Target sequence: MTIQISKYGSLLVSRPAGHDAYLSAKAYLLNDSLDKIELDFSGVEVMTPSWLDEFLTPLKKEYGNKVELKFIENPTVQASLATISASEGK

Starting antibody Fv: VH: QVQLQQWGAGLLKPSETLSLTCAVYGGSLLSGDWSWIRQPPGKGLEWIGEIDPKRSTDYNPSLKSRVTMSVDTSKNQFSLKVSSVTAADTAVYFCARESQVLRALDVWGKGTTVTVSS VL: QSVLTQPPSASGTPGQRVSISCSGSSSEKLGDNVWWYQQLPGTAPKLLIFLKQIHPSGVPDRFSGSKSGTSASLAISGLRSEDEADYYCAARGKSQGDSVFGTGTKVTVL

Predicted structure:
Amino acid sequence: MTIQISKYGSLLVSRPAGHDAYLSAKAYLLNDSLDKIELDFSGVEVMTPSWLDEFLTPLKKEYGNKVELKFIENPTVQASLATISASEGK
Amino acid sequence: QVQLQQWGAGLLKPSETLSLTCAVYGGSLLSGDWSWIRQPPGKGLEWIGEIDPKRSTDYNPSLKSRVTMSVDTSKNQFSLKVSSVTAADTAVYFCARESQVLRALDVWGKGTTVTVSS
Amino acid sequence: QSVLTQPPSASGTPGQRVSISCSGSSSEKLGDNVWWYQQLPGTAPKLLIFLKQIHPSGVPDRFSGSKSGTSASLAISGLRSEDEADYYCAARGKSQGDSVFGTGTKVTVL
Repeated sequence: MTIQISKYGSLLVSRPAGHDAYLSAKAYLLNDSLDKIELDFSGVEVMTPSWLDEFLTPLKKEYGNKVELKFIENPTVQASLATISASEGK
Repeated sequence: QVQLQQWGAGLLKPSETLSLTCAVYGGSLLSGDWSWIRQPPGKGLEWIGEIDPKRSTDYNPSLKSRVTMSVDTSKNQFSLKVSSVTAADTAVYFCARESQVLRALDVWGKGTTVTVSS
Repeated sequence: QSVLTQPPSASGTPGQRVSISCSGSSSEKLGDNVWWYQQLPGTAPKLLIFLKQIHPSGVPDRFSGSKSGTSASLAISGLRSEDEADYYCAARGKSQGDSVFGTGTKVTVL
């Protein structure tokens, strides 16, 4: 299954908006039988670590290695990923 | 900071079972994904498999029939077994942590040399 | 199975730019993300860079990556003697998620 991140907006900047996006994905798109979840970041203009942490962190806790990232070349997406990755294992 | 120490038998005869252990320091085994990689002398890296202690284990398809990975959460350790070894299994074996966000092998053990004699 | 092909060697003089290619040999089956690892002589590999510019603290900005289609490249600008090492690209299979390493490139500083 592929989740188009830009469906939640092109300016993805606040923690509450990220949390709401996760709850929406969980309610309408996700189920226990999924083999793979692809996150497509095309169309994102601005992302912050706060938004991404509220969406990606709980998704990874539930689905682990089934979650794959696509089209992450946007500099703010890469910076957000780097920030969240640096705090990993704490 | 996460650190890895690895050990195991370095000299085997053909048909024996290779057994290696990796201890995790500075972090919880339950909070990460853990991999084994090997490198034959003078050759490149070969991924053996990874284990997510909460979910599943994935193996290199070419090795899958002979490979078992396991965890010991009480000791914060993970292990590799390779059955029915041959000279082709002679290599340096590395344990590594896979980061969850980027799925990068961002912490590596120092390696254990395993030689399979004739 | 899937293979990532790299040139066996590359070389340059101090201050020059060296590029290392990494290409899939047979498969639309590899994911879009590429990792690069550096292995200094006698040591374990270490993570150098993810995709274009995500790297651990301590990796100089003179290391950069790029990707186009099934091909990726690592560039080392301002080549220094300490860059003499083996370099491996990596990717993941789309169907099984298995990791695939490139064939490796030995970089020599002349």

The target is a DUF4325 domain-containing protein from the Patescibacteria group. The site spans helical residues such as Lys60, Gln78, Ile84 and Ser85, a strand from Glu68 to Lys70, and loop residues including Asn65, Phe71, Ile72 and Glu88.

Antibody residues are marked heavy or light and numbered sequentially along each chain; unmarked residues belong to the target. All structures and outcomes are computed rather than measured, with each change's effect inferred from a predicted interface. Each candidate is made from, and compared with, the incumbent, the best design so far.

## Candidate 1

For heavy valine 101 to tryptophan with heavy arginine 103 to tyrosine, what is the direction of any change in predicted binding?

Result: Downward; predicted binding deteriorates. In the incumbent, heavy Val101 rests against Ile84 and Ser85, while heavy Arg103 hydrogen-bonds to the Asn65 backbone. The candidate has no reliable pose, so a poor fit of the aromatic rings is only a possibility.

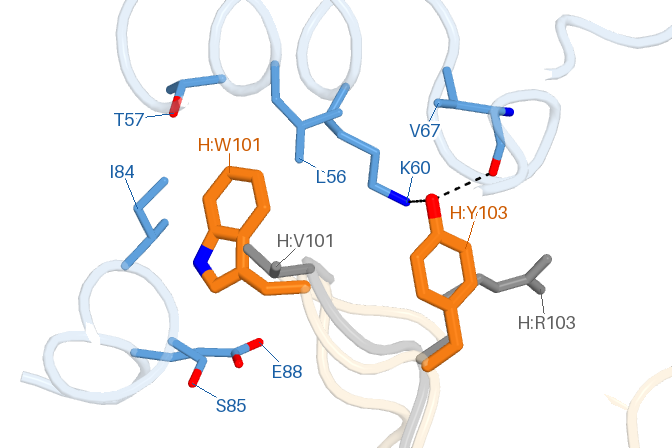
Heavy valine 101 to tryptophan and heavy arginine 103 to tyrosine, with old side chains gray, new ones orange, and target residues including Lys60, Ile84 and Ser85 blue. In every panel, a dashed line is a polar contact in that particular model; a bond that most other predictions lack is treated as absent in the text.

## Candidate 2

In which direction do heavy arginine 55 to valine and heavy arginine 103 to tyrosine push predicted binding?

Result: Steeply downward. Heavy Arg55 lies against Tyr63 and hydrogen-bonds to the backbone of Lys61 and Glu62. Valine's side chain cannot make such bonds, which may contribute, though the new complex is too uncertain to interpret.

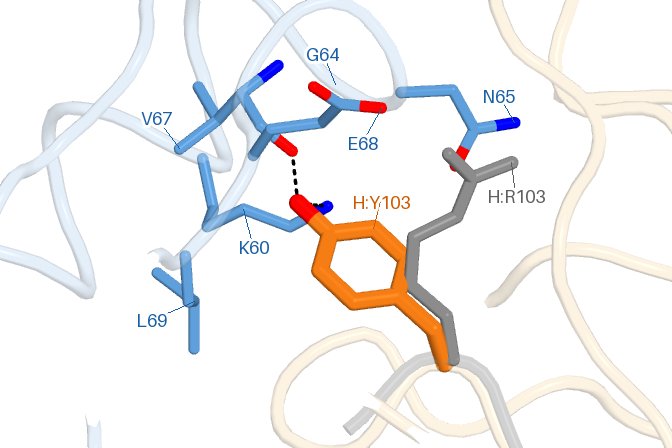
Heavy arginine 103 to tyrosine, near Lys60 and Asn65.

## Candidate 3

Are heavy serine 99 to arginine and light aspartate 32 to proline predicted to improve binding?

Result: No, predicted binding is far worse. Heavy Ser99 only grazes Glu88, as light Asp32 does Phe71 and Lys70. These faint contacts do not explain the loss, and the candidate cannot be placed with confidence.

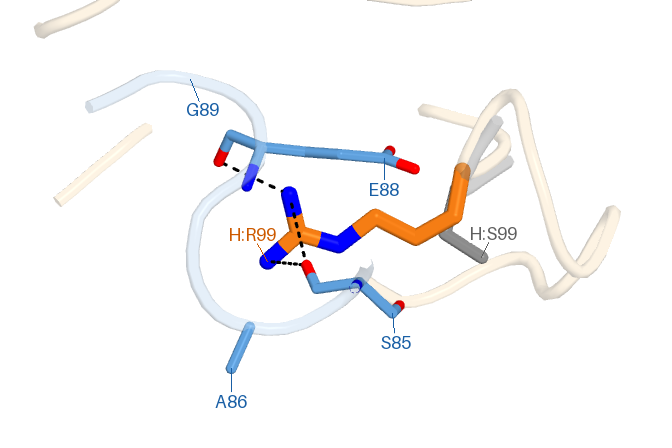
Heavy serine 99 to arginine, near Ser85 and Glu88.

## Candidate 4

For heavy arginine 103 to tyrosine alone, which way does modelled binding move, if at all?

Result: Downward; modelled binding weakens. Tyrosine removes a positive charge close to Lys60, but no dependable pose emerges. Arginine's packing and hydrogen bond at Asn65 probably outweigh that repulsion. The steeper fall of candidate 2 suggests that replacing heavy Arg55 adds its own cost.

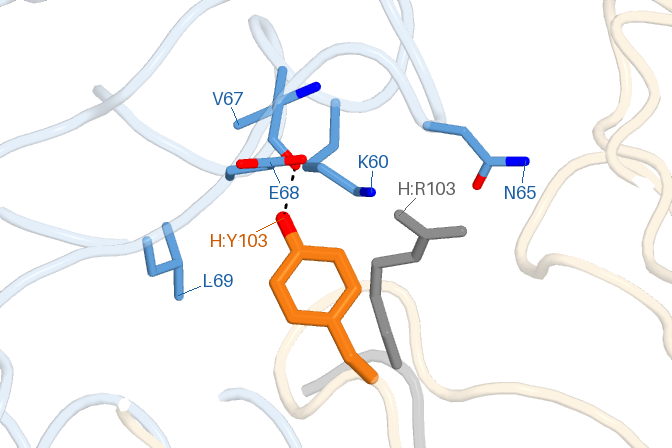
Heavy arginine 103 to tyrosine, beside Lys60, Asn65 and Val67.

## Candidate 5

In which direction does light leucine 30 to glutamate push predicted binding?

Result: Strongly upward, and this candidate becomes the incumbent. Light Leu30 has no lasting target contact, whereas glutamate packs against Phe71. Light Gly31 gains a backbone-to-backbone hydrogen bond with Phe71, light Asn33 meets Ile72 and light Leu51 meets Glu73, although light Lys94 loses its backbone bond to Lys36. Glutamate forms no salt bridge, so the benefit plausibly comes from CDR-L1 settling along the target loop.

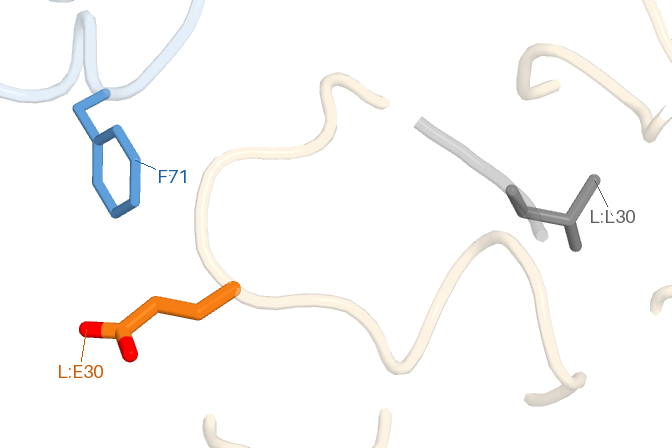
Light leucine 30 to glutamate beside Phe71, with the old binder overlaid on the new pose.

## Candidate 6

Are light isoleucine 54 to arginine and light lysine 94 to serine expected to strengthen binding?

Result: No, expected binding is much weaker. Light Ile54 sits against helical Gln78 and Ala82, while arginine finds no stable partner. Light Ser94 brushes Lys36, where lysine has no steady hold. Losing a compact hydrophobic group on the helix may matter, despite new packing between heavy Leu102 and Leu81.

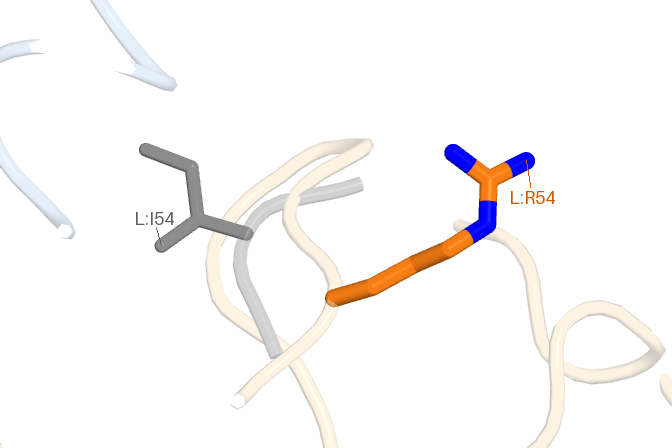
Light isoleucine 54 to arginine, with the old binder overlaid on the new pose and no target residue near enough to draw.

## Candidate 7

For heavy serine 99 to lysine, what is the direction of any change in computed binding?

Result: Downward; computed binding declines. Serine skims Glu88, while lysine packs against it and hydrogen-bonds to the Ser85 backbone. However, heavy Arg55 loses contacts with Lys61 and Gly64, and light Ile54 leaves Ala82. The local gain seems to unsettle the wider interface.

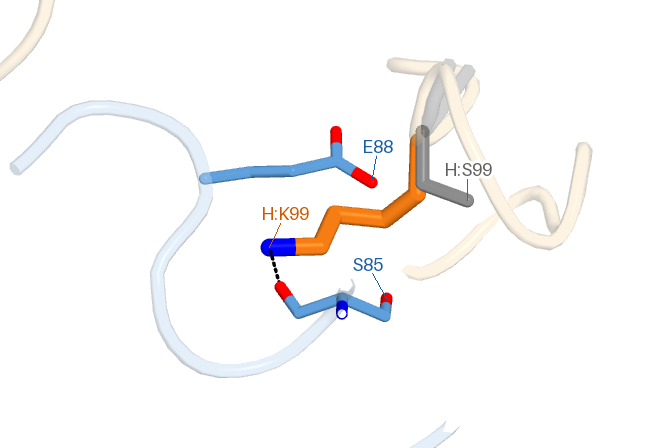
Heavy serine 99 to lysine, beside Ser85 and Glu88.

## Candidate 8

In which direction do heavy leucine 102 to phenylalanine and light phenylalanine 50 to leucine push predicted binding?

Result: Sharply downward. Heavy Phe102 extends leucine's Ser85 contact to Leu81 and Ala82, but light Leu50 loses the original ring's packing against Ile72. Extra helix contact may not compensate for uncovering that hydrophobic side chain, though neither change is tested alone.

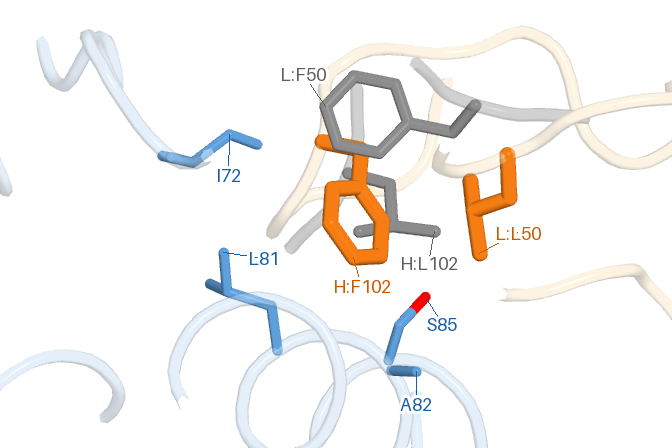
Heavy leucine 102 to phenylalanine and light phenylalanine 50 to leucine, with Ile72, Leu81, Ala82 and Ser85.

## Candidate 9

Do heavy leucine 102 to glutamine and light asparagine 33 to phenylalanine improve modelled binding?

Result: No, modelled binding is far worse. Heavy Leu102 leans on Ser85, and light Asn33 touches Ile72 while hydrogen-bonding to the Leu69 backbone. Phenylalanine cannot supply that bond, and glutamine makes a nonpolar contact polar. Either could hurt, but there is no trustworthy pose to check.

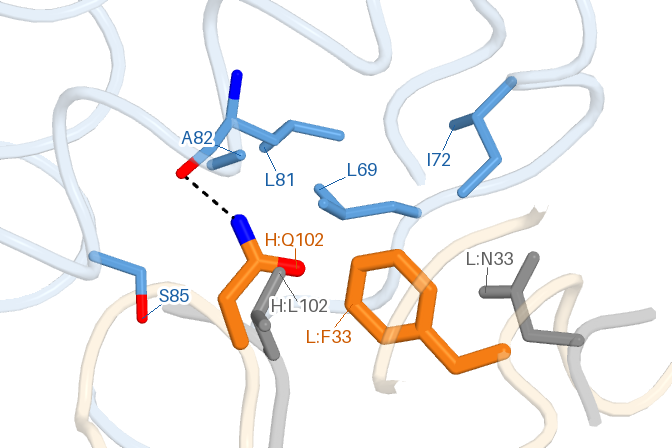
Heavy leucine 102 to glutamine and light asparagine 33 to phenylalanine, with Leu69, Ile72 and Ser85.

## Candidate 10

For heavy valine 101 to isoleucine, which way does predicted binding move, if at all?

Result: Downward; predicted binding deteriorates. Isoleucine keeps valine's packing against Ile84 and Ser85 and its backbone bond to Glu88, and adds packing against Leu56 and Glu88. The contacts do not explain the decline.

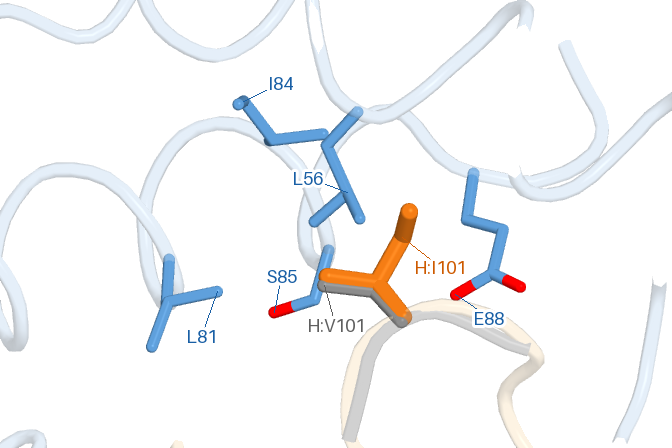
Heavy valine 101 to isoleucine, among Leu56, Ile84, Ser85 and Glu88.

## Candidate 11

In which direction do light glutamate 30 to methionine and light leucine 51 to glutamine push computed binding?

Result: Far downward. Light Met30 loses glutamate's contact with Phe71, and light Gln51 keeps Ile72 but drops Glu73. The backbone bond from light Gly31 to Phe71 also disappears. This largely reverses the contacts gained in candidate 5, suggesting that nonpolar methionine, like leucine, supports that loop arrangement poorly, though both changes may contribute.

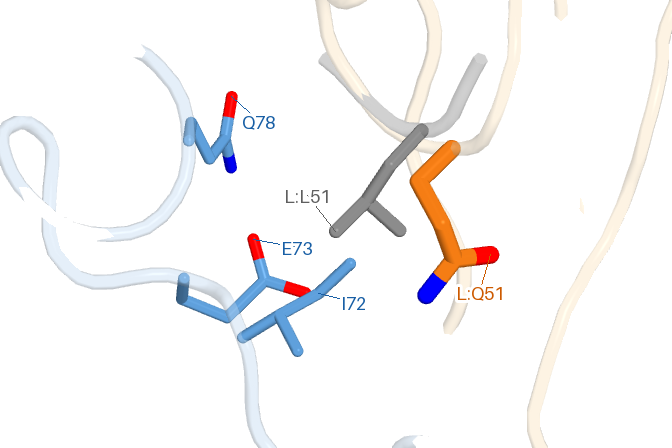
Light leucine 51 to glutamine, near Ile72, Glu73 and Gln78.

## Candidate 12

Are heavy glutamate 50 to aspartate and heavy serine 99 to alanine predicted to improve binding?

Result: No, predicted binding is much worse. The shorter acid still hydrogen-bonds to Asn65, and alanine grazes Glu88 as serine does. Reach and a hydroxyl are lost, but the unchanged contacts leave so large a drop unexplained.

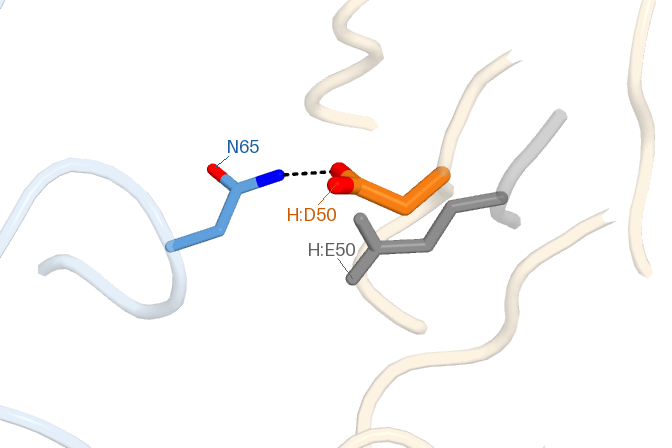
Heavy glutamate 50 to aspartate, beside Asn65.

## Candidate 13

For heavy glycine 32 to phenylalanine with light lysine 94 to serine, what is the direction of any change in modelled binding?

Result: Upward; modelled binding improves, and both changes enter the incumbent. Neither old residue holds a steady contact. Heavy Phe32 now lies against Glu88 and Gly89, while light Ser94 brushes Lys36, Glu38 and Glu68. A flat ring may suit the exposed backbone around a target glycine, but neither change can take sole credit.

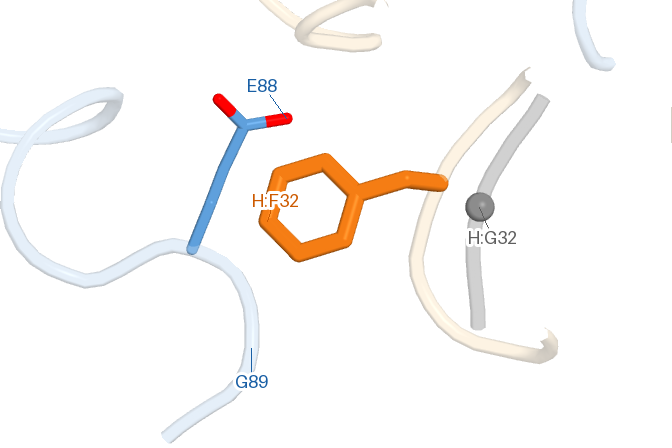
Heavy glycine 32 to phenylalanine, beside Glu88 and Gly89.

## Candidate 14

In which direction do heavy aspartate 33 to tryptophan and light glycine 31 to arginine push predicted binding?

Result: Steeply downward. Heavy Trp33 trades aspartate's hydrogen bond to Asn65 for packing against Gly64 and Asn65. Light Arg31 loses glycine's backbone bond to Phe71, and light Glu30 also parts from Phe71. Although light Asp32 picks up a bond to that backbone, added bulk appears to disrupt closely fitted polar contacts.

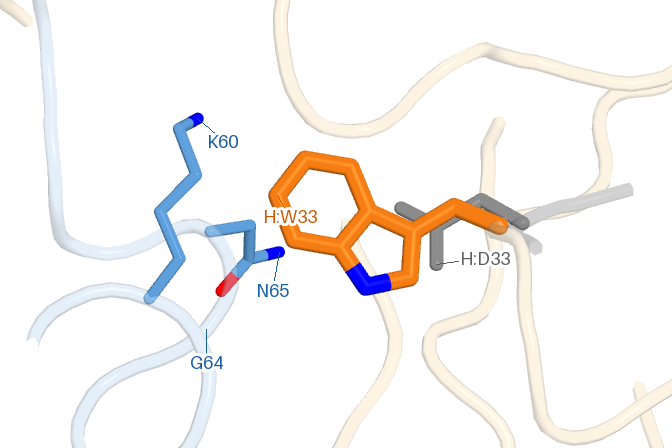
Heavy aspartate 33 to tryptophan, near Lys60, Gly64 and Asn65.

## Candidate 15

Are heavy glutamate 98 to lysine and light leucine 51 to asparagine expected to strengthen binding?

Result: No, expected binding is weaker. Heavy Lys98 loses glutamate's faint contact with Asn65, and light Asn51 merely skims Ile72, where leucine packs against Ile72 and Glu73. Heavy Asp33 and heavy Glu50 lose their bonds to Asn65, and heavy Ser99 loses the bond it now makes to Glu88. Charge reversal may disturb this network, and a new salt bridge from light Arg92 to Glu68 apparently cannot compensate.

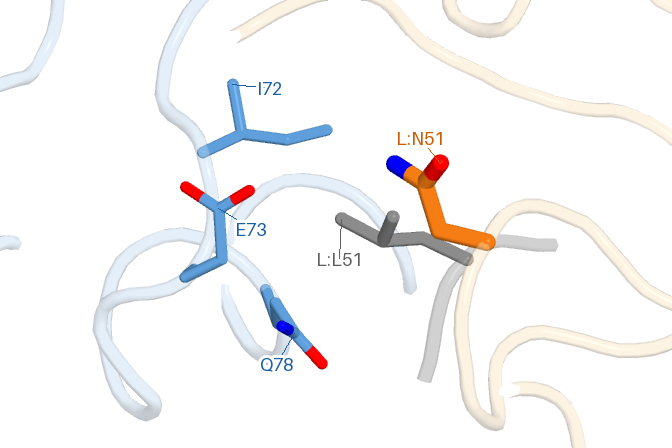
Light leucine 51 to asparagine, near Ile72, Glu73 and Gln78.

## Candidate 16

For heavy valine 101 to isoleucine with light aspartate 32 to serine, which way does computed binding move, if at all?

Result: Upward; computed binding improves, and this candidate becomes the incumbent. Heavy Ile101 adds hydrophobic Leu56 to valine's contacts. Light Ser32 gives up aspartate's salt bridge with Lys70 and only brushes Lys70 and Glu73. Since isoleucine alone loses in candidate 10, the gain may reflect the serine, the pairing or the changes inherited from candidate 13.

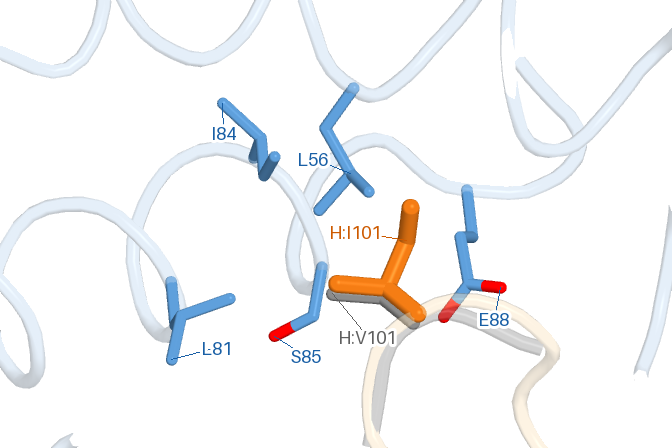
Heavy valine 101 to isoleucine, with Leu56, Ile84, Ser85 and Glu88.

## Candidate 17

In which direction do heavy phenylalanine 32 to glutamine and heavy serine 99 to glutamate push predicted binding?

Result: Downward. Heavy Gln32 retains little of the ring's contact with Glu88 and Gly89. Heavy Glu99 bonds to Ser85 instead of Glu88, and heavy Gln100 and heavy Ile101 lose their backbone bonds to Glu88. Repulsion between the glutamates, lost ring packing or both may loosen this loop.

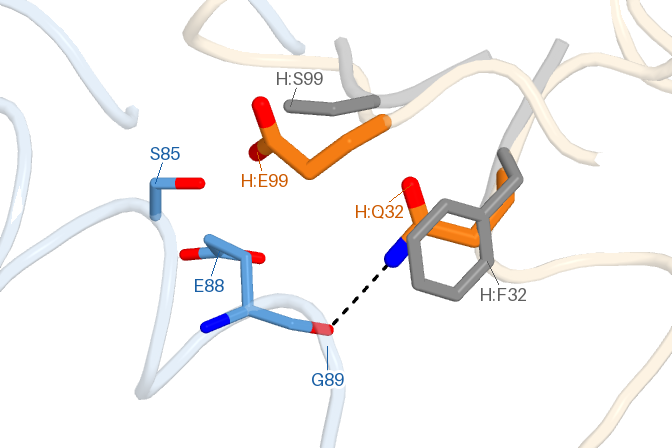
Heavy serine 99 to glutamate and heavy phenylalanine 32 to glutamine, with Ser85, Glu88 and Gly89.

## What the predictions favor

The best design overall is candidate 16: VH: QVQLQQWGAGLLKPSETLSLTCAVYGGSLLSFDWSWIRQPPGKGLEWIGEIDPKRSTDYNPSLKSRVTMSVDTSKNQFSLKVSSVTAADTAVYFCARESQILRALDVWGKGTTVTVSS VL: QSVLTQPPSASGTPGQRVSISCSGSSSEKEGSNVWWYQQLPGTAPKLLIFLKQIHPSGVPDRFSGSKSGTSASLAISGLRSEDEADYYCAARGSSQGDSVFGTGTKVTVL

It carries heavy glycine 32 to phenylalanine, heavy valine 101 to isoleucine, light leucine 30 to glutamate, light aspartate 32 to serine and light lysine 94 to serine. Its modelled interface is confident, and its predicted binding is far better than the starting design's.

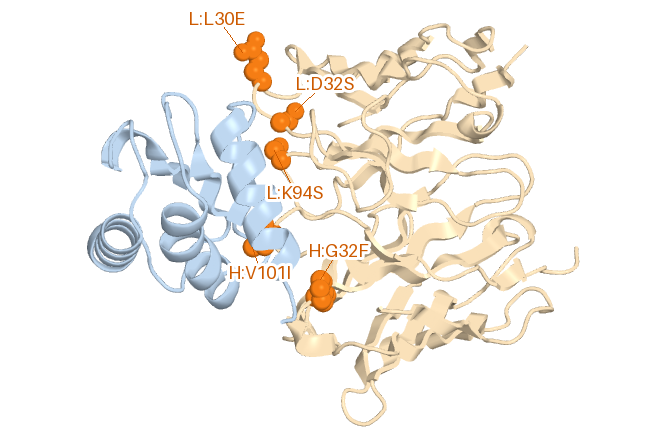
The whole final complex, with the target pale blue, the binder pale orange and side chains that differ from the start as orange spheres.

Along target Leu69 to Glu73, the predictions favor a close-fitting CDR-L1. Light Glu30, the only improvement isolated on its own, packs against Phe71, while small light Gly31 and polar light Asn33 bond to the target backbone. Hydrophobic light Phe50 and light Leu51 cover Ile72, and light Ile54 meets Gln78 and Ala82.

Around Asn65, they favor hydrogen-bonding side chains: heavy Asp33, heavy Glu50 and heavy Arg103. From Ile84 to Gly89, they favor aliphatic residues at heavy 101 and 102, a small hydroxyl at heavy 99 and, with light Ser94 present, an aromatic ring at heavy 32.

The predictions disfavor tyrosine at heavy 103 and lysine at heavy 99. Paired changes also caution against polar replacements at light 51 and 54, and against bulk at heavy 33, light 31 or light 33. Extra contacts alone are a poor guide to predicted binding, especially when existing hydrogen bonds are lost to gain them.